# A nanobody on the helices of Skp

The binder covered a helical surface of the chaperone Skp from an unclassified Buttiauxella, where leucines, a methionine and a tryptophan lay among charged and polar side chains.

Target sequence: MNKRTVLPLMAVLLGSMLISGCNDSPANKPKIRFVDIDRVLKESGLAEQKTSHLKAVHESLLLGAEKAKANYNTLSKDKRQQAMAADAQMLNMQWRAEQQTANQLVLKAVKESAENWMKSGDVAAILPMQSALAVAAEGDITTDIAAQLKNKKVVFNELPQMTLKSDTVDVKKEPKKAK

Starting nanobody: QVQLVESGGGLVQAGDSLRLSCAASGRGFSSYSMGWFRQALGKEREFVAVIVGELGLTYYTDSVKGRFTISRDNAKNTVYLQMNSLKPEDTAVYYCARTGEGPTVVVLYYGEYHYWGQGTQVTVSS

Predicted starting complex, target first:
């Protein structure tokens, strides 16, 4: 019976077996990279920029504290101690906030540099170096990120100007302990 | 419990140098501000120098700027005061001090220092 019908059907079946269904190429696996953030900050000069800014912030806050002393001399000893403690608390809170903001700005620069680096490759994530027990040399992009940031200038906030509670109108509004 | 122990005081001549040391016990040495204060006979205790927290900022009273240097060794929990070109006016008991907990801005006030050493005498003869 017809041998021609069998051959065309076998050829079609052989042709359909060319469908690649399960090719698993190493190039399709997600790549992970690691960054030593502290090294990036140091090698890029961002750590020095942050330190220089925070020195100026600390000096500005300390100057504000010294200026407020003149207002304390008009107070009784107990009220002076209370005003000094309240002002120190406000200054220390501001100092903590300024440190956090400066750190966030340098980390934002690092994050943006890392995101830009990822655009050039097939990279799924960049992780902090401390999240890994061991990293192969190809997985460590610290030097590449630091090089991208070498000439980056971070724009920090303006230096703080503090208005302390001892300078407010409310301090003079109701003298509570007359004599 | 925090303990501060000063050493290195003595009798010297004007123009000489001395180095004071202050060994501190306790954790977190590098995160606190450490200061030197001095008290001359019949005077109030005055600020001399401070090294601030992890930033390592230094402040000096005007009369010692350029002559005194504060530094620290975090591995030894020790702060130093290098005193060069000593003058008779520098004669005093020198105290090491540490601030209380938390970041502190007002580091020139002795009232912000919660822990004090016993002091070491520095005498500068003419």
């Amino acid at each position: 019976m017809n041998k021609r019908t069998v051959l065309p059907l076998m050829a079609v079946l052989l042709g359909s077996m060319l469908i690649s269904g399960c090719n698993d190429s190493p190039a399709n696996k997600p790549k992970i990279r690691f960054v030593d953030i502290d090294r990036v900050l140091k090698e890029s000069g961002l750590a020095e920029q942050k330190t220089s800014h925070l020195k100026a912030v600390h000096e500005s806050l300390l100057l504000g504290a010294e200026k407020a002393k003149a207002n304390y001399n008009t107070l009784s000893k107990d009220k002076r101690q209370q005003a000094m403690a309240a002002d120190a608390q406000m200054l220390n809170m501001q100092w903590r906030a300024e440190q956090q903001t400066a750190n966030q700005l340098v980390l934002k620069a690092v994050k943006e540099s890392a995101e830009n680096w990822m655009k050039s490759g097939d990279v799924a994530a960049i992780l902090p170096m401390q999240s890994a027990l061991a990293v192969a040399a190809e997985g460590d992009i610290t030097t590449d990120i630091a090089a991208q940031l070498k000439n980056k200038k971070v724009v920090f906030n303006e230096l703080p100007q503090m208005t302390l509670k001892s300078d407010t109108v409310d301090v003079k509004k109701e003298p509570k302990k007359a004599k | 419990q925090v303990q501060l122990v000063e050493s290195g005081g003595g009798l010297v001549q004007a123009g000489d140098s001395l180095r004071l040391s202050c060994a501190a016990s306790g954790r977190g040495f590098s995160s606190y501000s450490m200061g030197w204060f001095r008290q001359a006979l019949g005077k109030e205790r005055e600020f001399v120098a401070v090294i601030v927290g992890e930033l390592g900022l230094t402040y000096y009273t005007d009369s010692v700027k350029g002559r005194f240097t504060i530094s620290r060794d975090n591995a030894k929990n020790t702060v130093y005061l290098q005193m060069n070109s000593l003058k008779p006016e520098d004669t005093a008991v020198y105290y090491c001090a540490r601030t209380g907990e938390g970041p502190t801005v007002v580091v020139l006030y002795y009232g912000e220092y919660h822990y004090w050493g016993q002091g070491t005498q520095v005498t500068v003869s003419s």

Numbering is sequential along each chain, with no antibody scheme. At the start, the binder's CDR2 lay against target L54, K55, H58, E59, L62 and W95, while CDR3 covered L61, L62 and a stretch from M84 to R96. Every structure and outcome here was computed, and none was measured at the bench. Each round made substitutions in the binder and compared the result with the reference, the best design up to then.

## Round 1: G111→L

With G111→L, the binder was predicted to grip the target better. The glycine had made no steady contact, and the leucine only grazed target Q81. Elsewhere, binder L55 gained packing on target H58, and binder Y109 a hydrogen bond to the target backbone at A65, so the benefit may have been indirect. This became the reference.

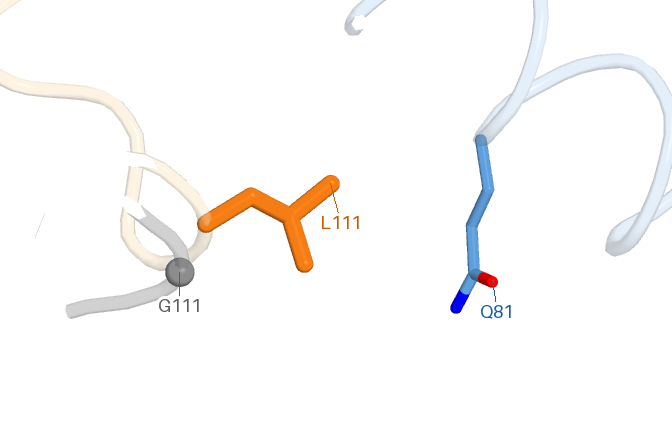
G111→L near target Q81, with the old side chain gray, the new one orange and target residues blue. Each close-up shows one of several predicted models, with close polar atoms joined by dashes; a bond that most other predictions lack is treated as absent in the text.

## Round 2: V106→M

For the V106→M variant, predicted binding was about the same. Methionine lay against target A88 and L91, as valine had. The pose shifted, trading some contacts for others, including both gained elsewhere in round 1. The reference stood.

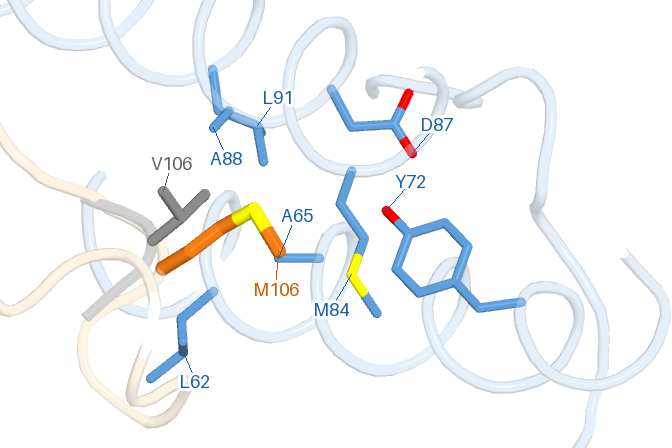
V106→M among target A65, M84, A88 and L91.

## Round 3: E101→D

The binder with E101→D matched the reference in predicted binding. Neither acid touched the target steadily, which probably explained why shortening the side chain mattered little. Glutamate stayed.

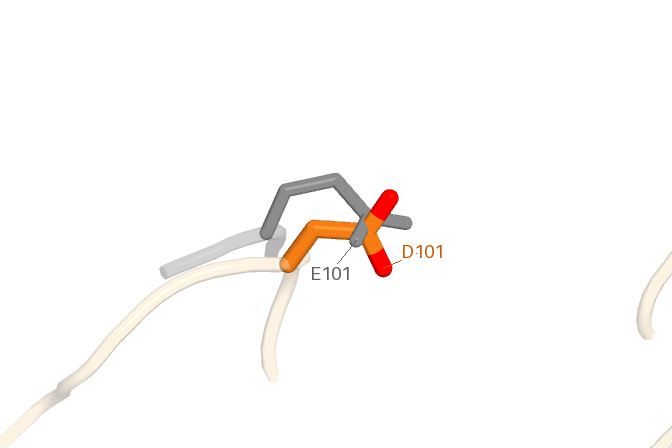
E101→D, with no target residue close enough to draw.

## Round 4: V105→L + Y109→I

With V105→L + Y109→I, the predicted grip was far worse, and no reliable pose emerged. Binder V105 had nestled among target H58, L61, L91, N92 and W95, while Y109 had leaned on K69 and M84. Leucine may have fitted the valine's site poorly, and isoleucine lacked tyrosine's ring and hydroxyl, but the two effects could not be separated. Neither substitution was kept.

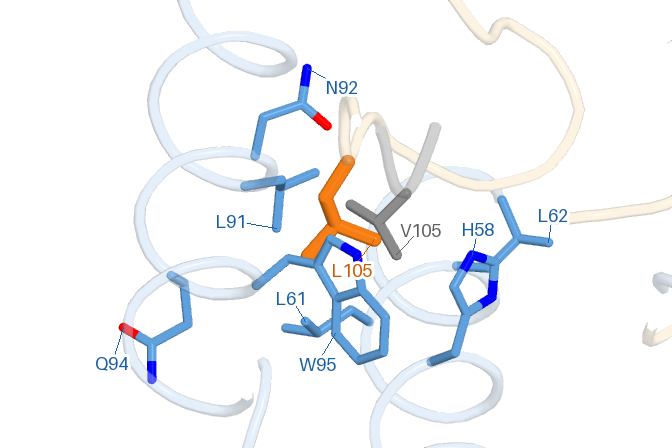
V105→L laid onto the earlier pose, among target H58, L61, L91 and W95.

## Round 5: L57→V + Y59→I + V105→Y + V107→L

For the L57→V + Y59→I + V105→Y + V107→L variant, the interface was predicted to bind far worse. Its placement was too uncertain to read contacts. In the reference, binder L57 and Y59 had both packed on target H58, Y59 also hydrogen bonding to it, while V107 had only brushed the surface. Weakening that cover or crowding position 105 could each have hurt. All four were dropped.

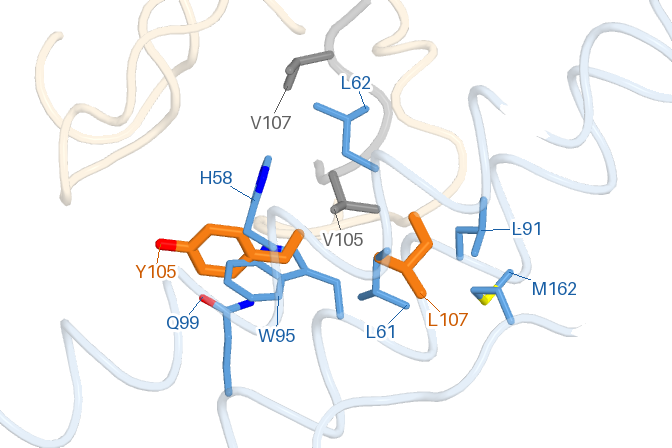
V105→Y + V107→L laid onto the earlier pose, near target H58, L62, L91 and W95.

## Round 6: L57→F + P103→S + Y109→R + E112→R

The binder with L57→F + P103→S + Y109→R + E112→R fell far below the reference in predicted binding, again without a trustworthy pose. The original residues had packed on target K55, H58, R96, K69 and M84, and binder E112 had hydrogen bonded to target N92. Added arginines may have suited those basic neighbours poorly, though no single cause was established. The reference was unchanged.

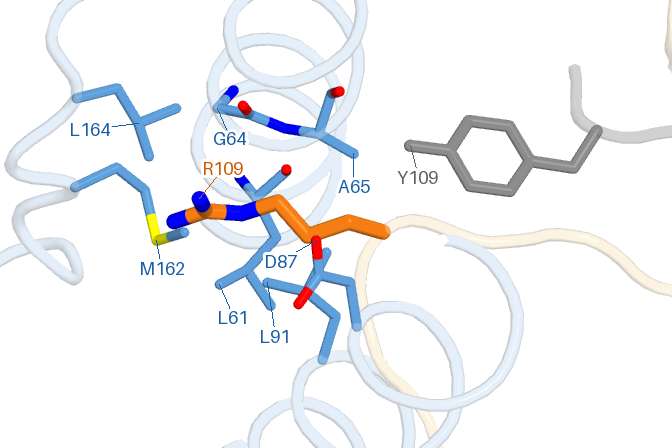
Y109→R laid onto the earlier pose, near target A65, D87 and L91.

## Round 7: P103→D + T104→S + V105→I + E112→G

With P103→D + T104→S + V105→I + E112→G, the binder was expected to hold the target far less well. In a shifted pose, binder D103 and S104 merely skimmed target N92, and position 103 no longer packed on R96. Binder I105 kept the backbone hydrogen bond to target N92 but lost L61, while G112 gave up glutamate's bond to N92. The set was discarded.

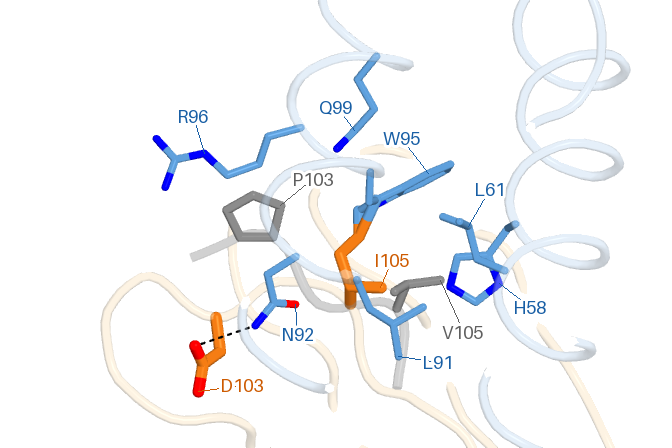
V105→I + P103→D near target L91, N92, W95 and R96.

## Round 8: V105→I + E112→G

For the V105→I + E112→G variant, computed binding was also far worse, so this pair sufficed without the other round 7 substitutions. Isoleucine kept most of valine's contacts, except target H58, and glycine again offered nothing to target N92. The pose moved, pulling binder L108 off target E66. Either the extra methyl group or the missing carboxylate might have been responsible, and neither change was retained.

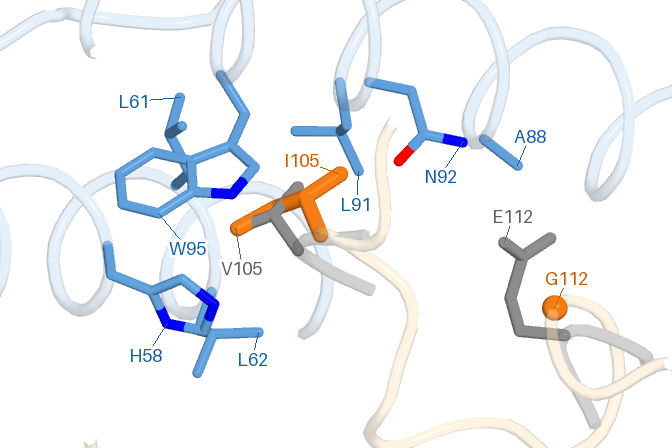
V105→I + E112→G around target L61, L91, N92 and W95.

## Round 9: L108→Y + L111→F

The binder with L108→Y + L111→F was predicted to outbind the reference. Tyrosine kept leucine's packing on target L62 and E66, reached K69 and hydrogen bonded to E66. Phenylalanine settled on target M84, A85 and A88, where leucine had only grazed Q81. Alanines leave room on a helix for a flat ring, which plausibly helped, although credit belonged to the pair. Both were carried forward.

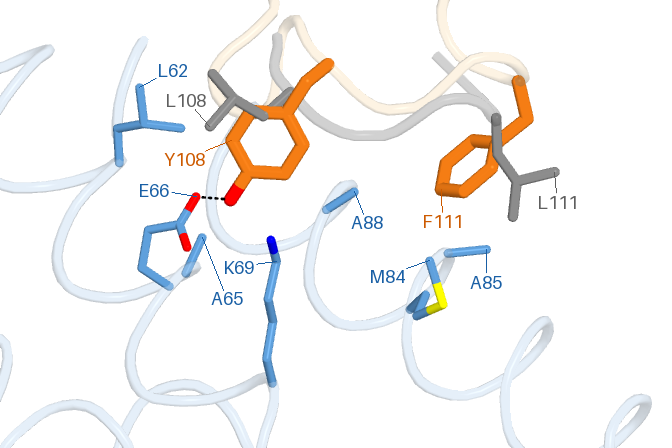
L108→Y + L111→F against target L62, E66, K69, M84, A85 and A88.

## Round 10: L55→S + L57→S + P103→N + Y108→F

With L55→S + L57→S + P103→N + Y108→F, the modelled grip was far worse, and the binder found no convincing placement. Serines were probably too small and polar to replace the leucines over target L54, K55, H58 and W95. However, the variant also removed the proline lying on target W95 and R96, and the hydroxyl bonded to E66. None was kept.

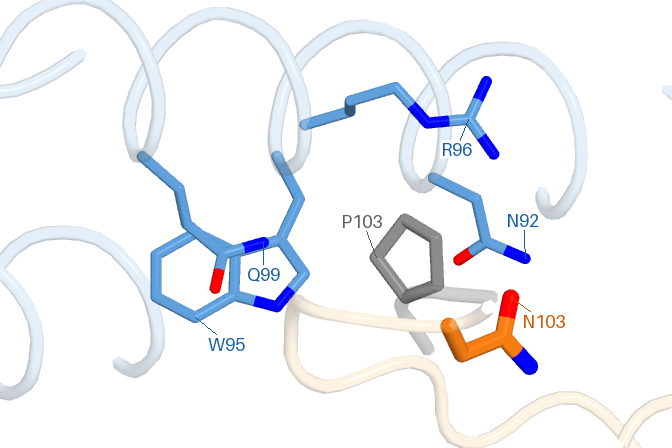
P103→N laid onto the earlier pose, beside target N92, W95, R96 and Q99.

## Round 11: L55→I + Y59→Q + G102→S + P103→R

For the L55→I + Y59→Q + G102→S + P103→R variant, the interface was predicted to bind worse. The pose shifted, and binder I55 and Q59 had no steady contacts. Binder R103 left target W95 and R96 to form a salt bridge with E98 and reach E158 and P160, while binder S102 brushed target E158. These contacts apparently did not repay the CDR2 losses, and the reference remained.

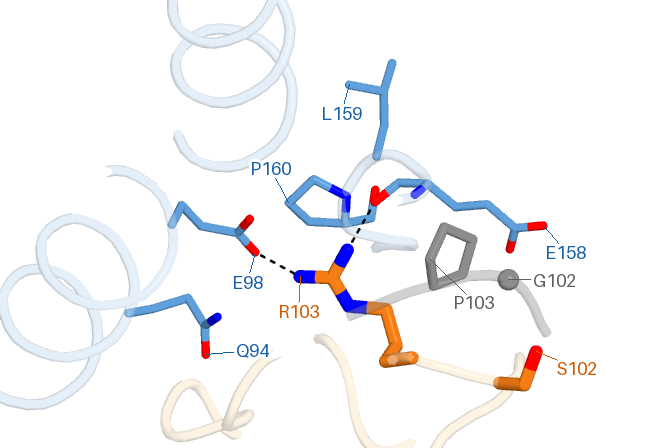
P103→R + G102→S near target E98, E158 and P160, with the old binder laid onto the new pose.

## Round 12: G102→A + P103→D + V106→M + Y109→E

The binder with G102→A + P103→D + V106→M + Y109→E surpassed the reference in predicted binding. Binder D103 packed on target R96 and hydrogen bonded to Q99, and the unchanged binder E101 gained a salt bridge with R96. Methionine spanned target A65, M84, A88 and L91, where valine had by then packed only on L62. Binder E109 paired with target K69, despite lying near the like-charged E66, while A102 made no steady contact.

Binder Y108 lost its hydrogen bond to target E66. Methionine alone had made little difference in round 2, so any contribution here may have depended on its new surroundings. All four entered the reference together.

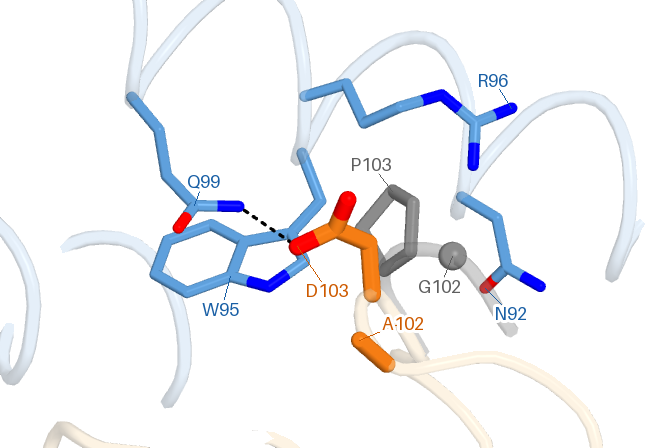
P103→D + G102→A near target N92, W95, R96 and Q99.

## Round 13: D103→N

With D103→N, the binder was predicted to grip about as well as before. Asparagine kept the contacts with target R96 and Q99 and added W95 packing and a backbone hydrogen bond to N92, while binder E101 lost its salt bridge. A negative charge at 103 therefore seemed dispensable. Aspartate stayed.

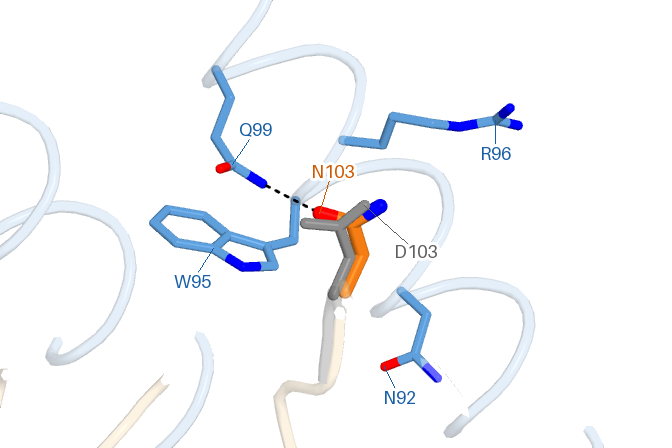
D103→N beside target N92, W95, R96 and Q99.

## Round 14: L55→F + Y59→K

For the L55→F + Y59→K variant, predicted binding was far worse. Phenylalanine kept leucine's partners and added target H58. Lysine formed a salt bridge with target E59 but surrendered tyrosine's packing and hydrogen bond on H58. CDR3 also lost polar contacts with target H58, R96 and Q99, suggesting a disturbance beyond the two sites. Both were rejected.

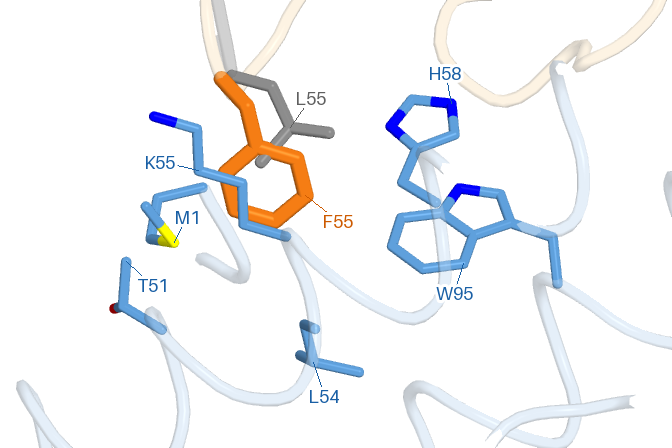
L55→F near target T51, L54, K55, H58 and W95, with the old binder laid onto the new pose.

## Round 15: E101→Y + V105→H

The binder with E101→Y + V105→H was expected to bind far less well than the reference. Tyrosine lost the salt bridge with target R96 and made no steady contact. Histidine kept valine's partners and added hydrogen bonds to target H58 and L62, so its contacts alone did not explain the drop. Since round 13 had tolerated losing that bridge, a bulky polar ring in a greasy site was a plausible, unproven cause. Neither substitution was adopted.

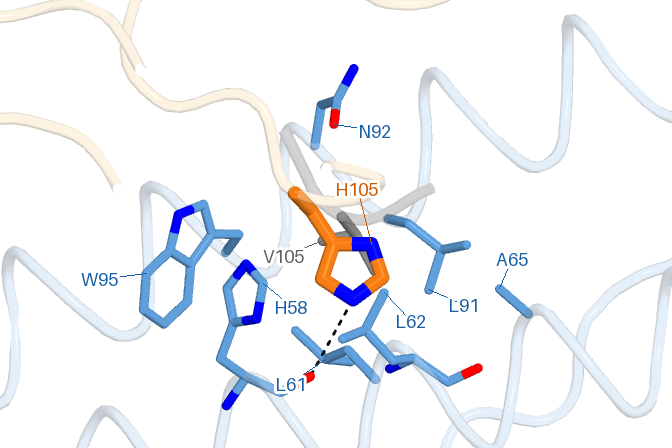
V105→H among target H58, L61, L62, L91 and W95.

## The resulting design and what Skp favored

The best design came from round 12 and carried G102→A + P103→D + V106→M + Y108 in place of leucine + Y109→E + G111→F relative to the start. It was predicted to bind far better than the starting nanobody, with a confidently modelled interface.

Final sequence: QVQLVESGGGLVQAGDSLRLSCAASGRGFSSYSMGWFRQALGKEREFVAVIVGELGLTYYTDSVKGRFTISRDNAKNTVYLQMNSLKPEDTAVYYCARTGEADTVMVYEYFEYHYWGQGTQVTVSS

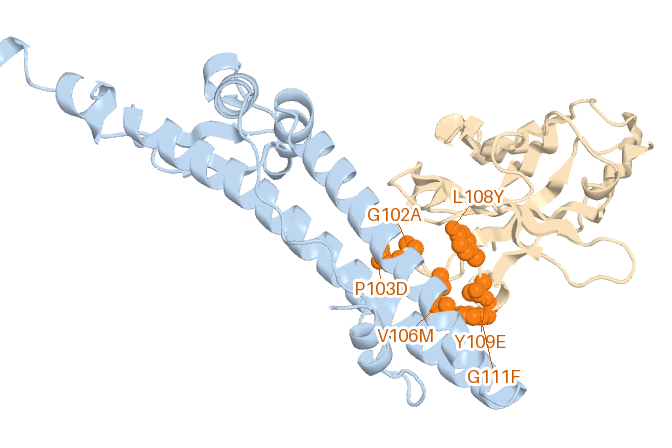
The final complex, with the target pale blue, the binder pale orange and side chains that differ from the start as orange spheres.

The predictions favored a compact valine at binder position 105, against target L61, L62, L91 and W95, with its backbone bonded to N92. In CDR2 they favored leucines at 55 and 57 and tyrosine at 59, together covering the target helix from T51 to L62. Every variant that altered one of these four, or binder E112, had poorer predicted binding, although none changed one alone.

Around that core, the models favored aromatics at binder 108, over target L62 and E66, and at 111, over M84, A85 and A88. The best combination also had methionine at 106 on the neighbouring nonpolar patch, glutamate at 109 facing target K69, and aspartate at 103 beside R96 and Q99, where asparagine served about as well. The predictions argued against enlarging binder V105, stripping CDR2 of its hydrophobic side chains, or trading established packing for a new salt bridge.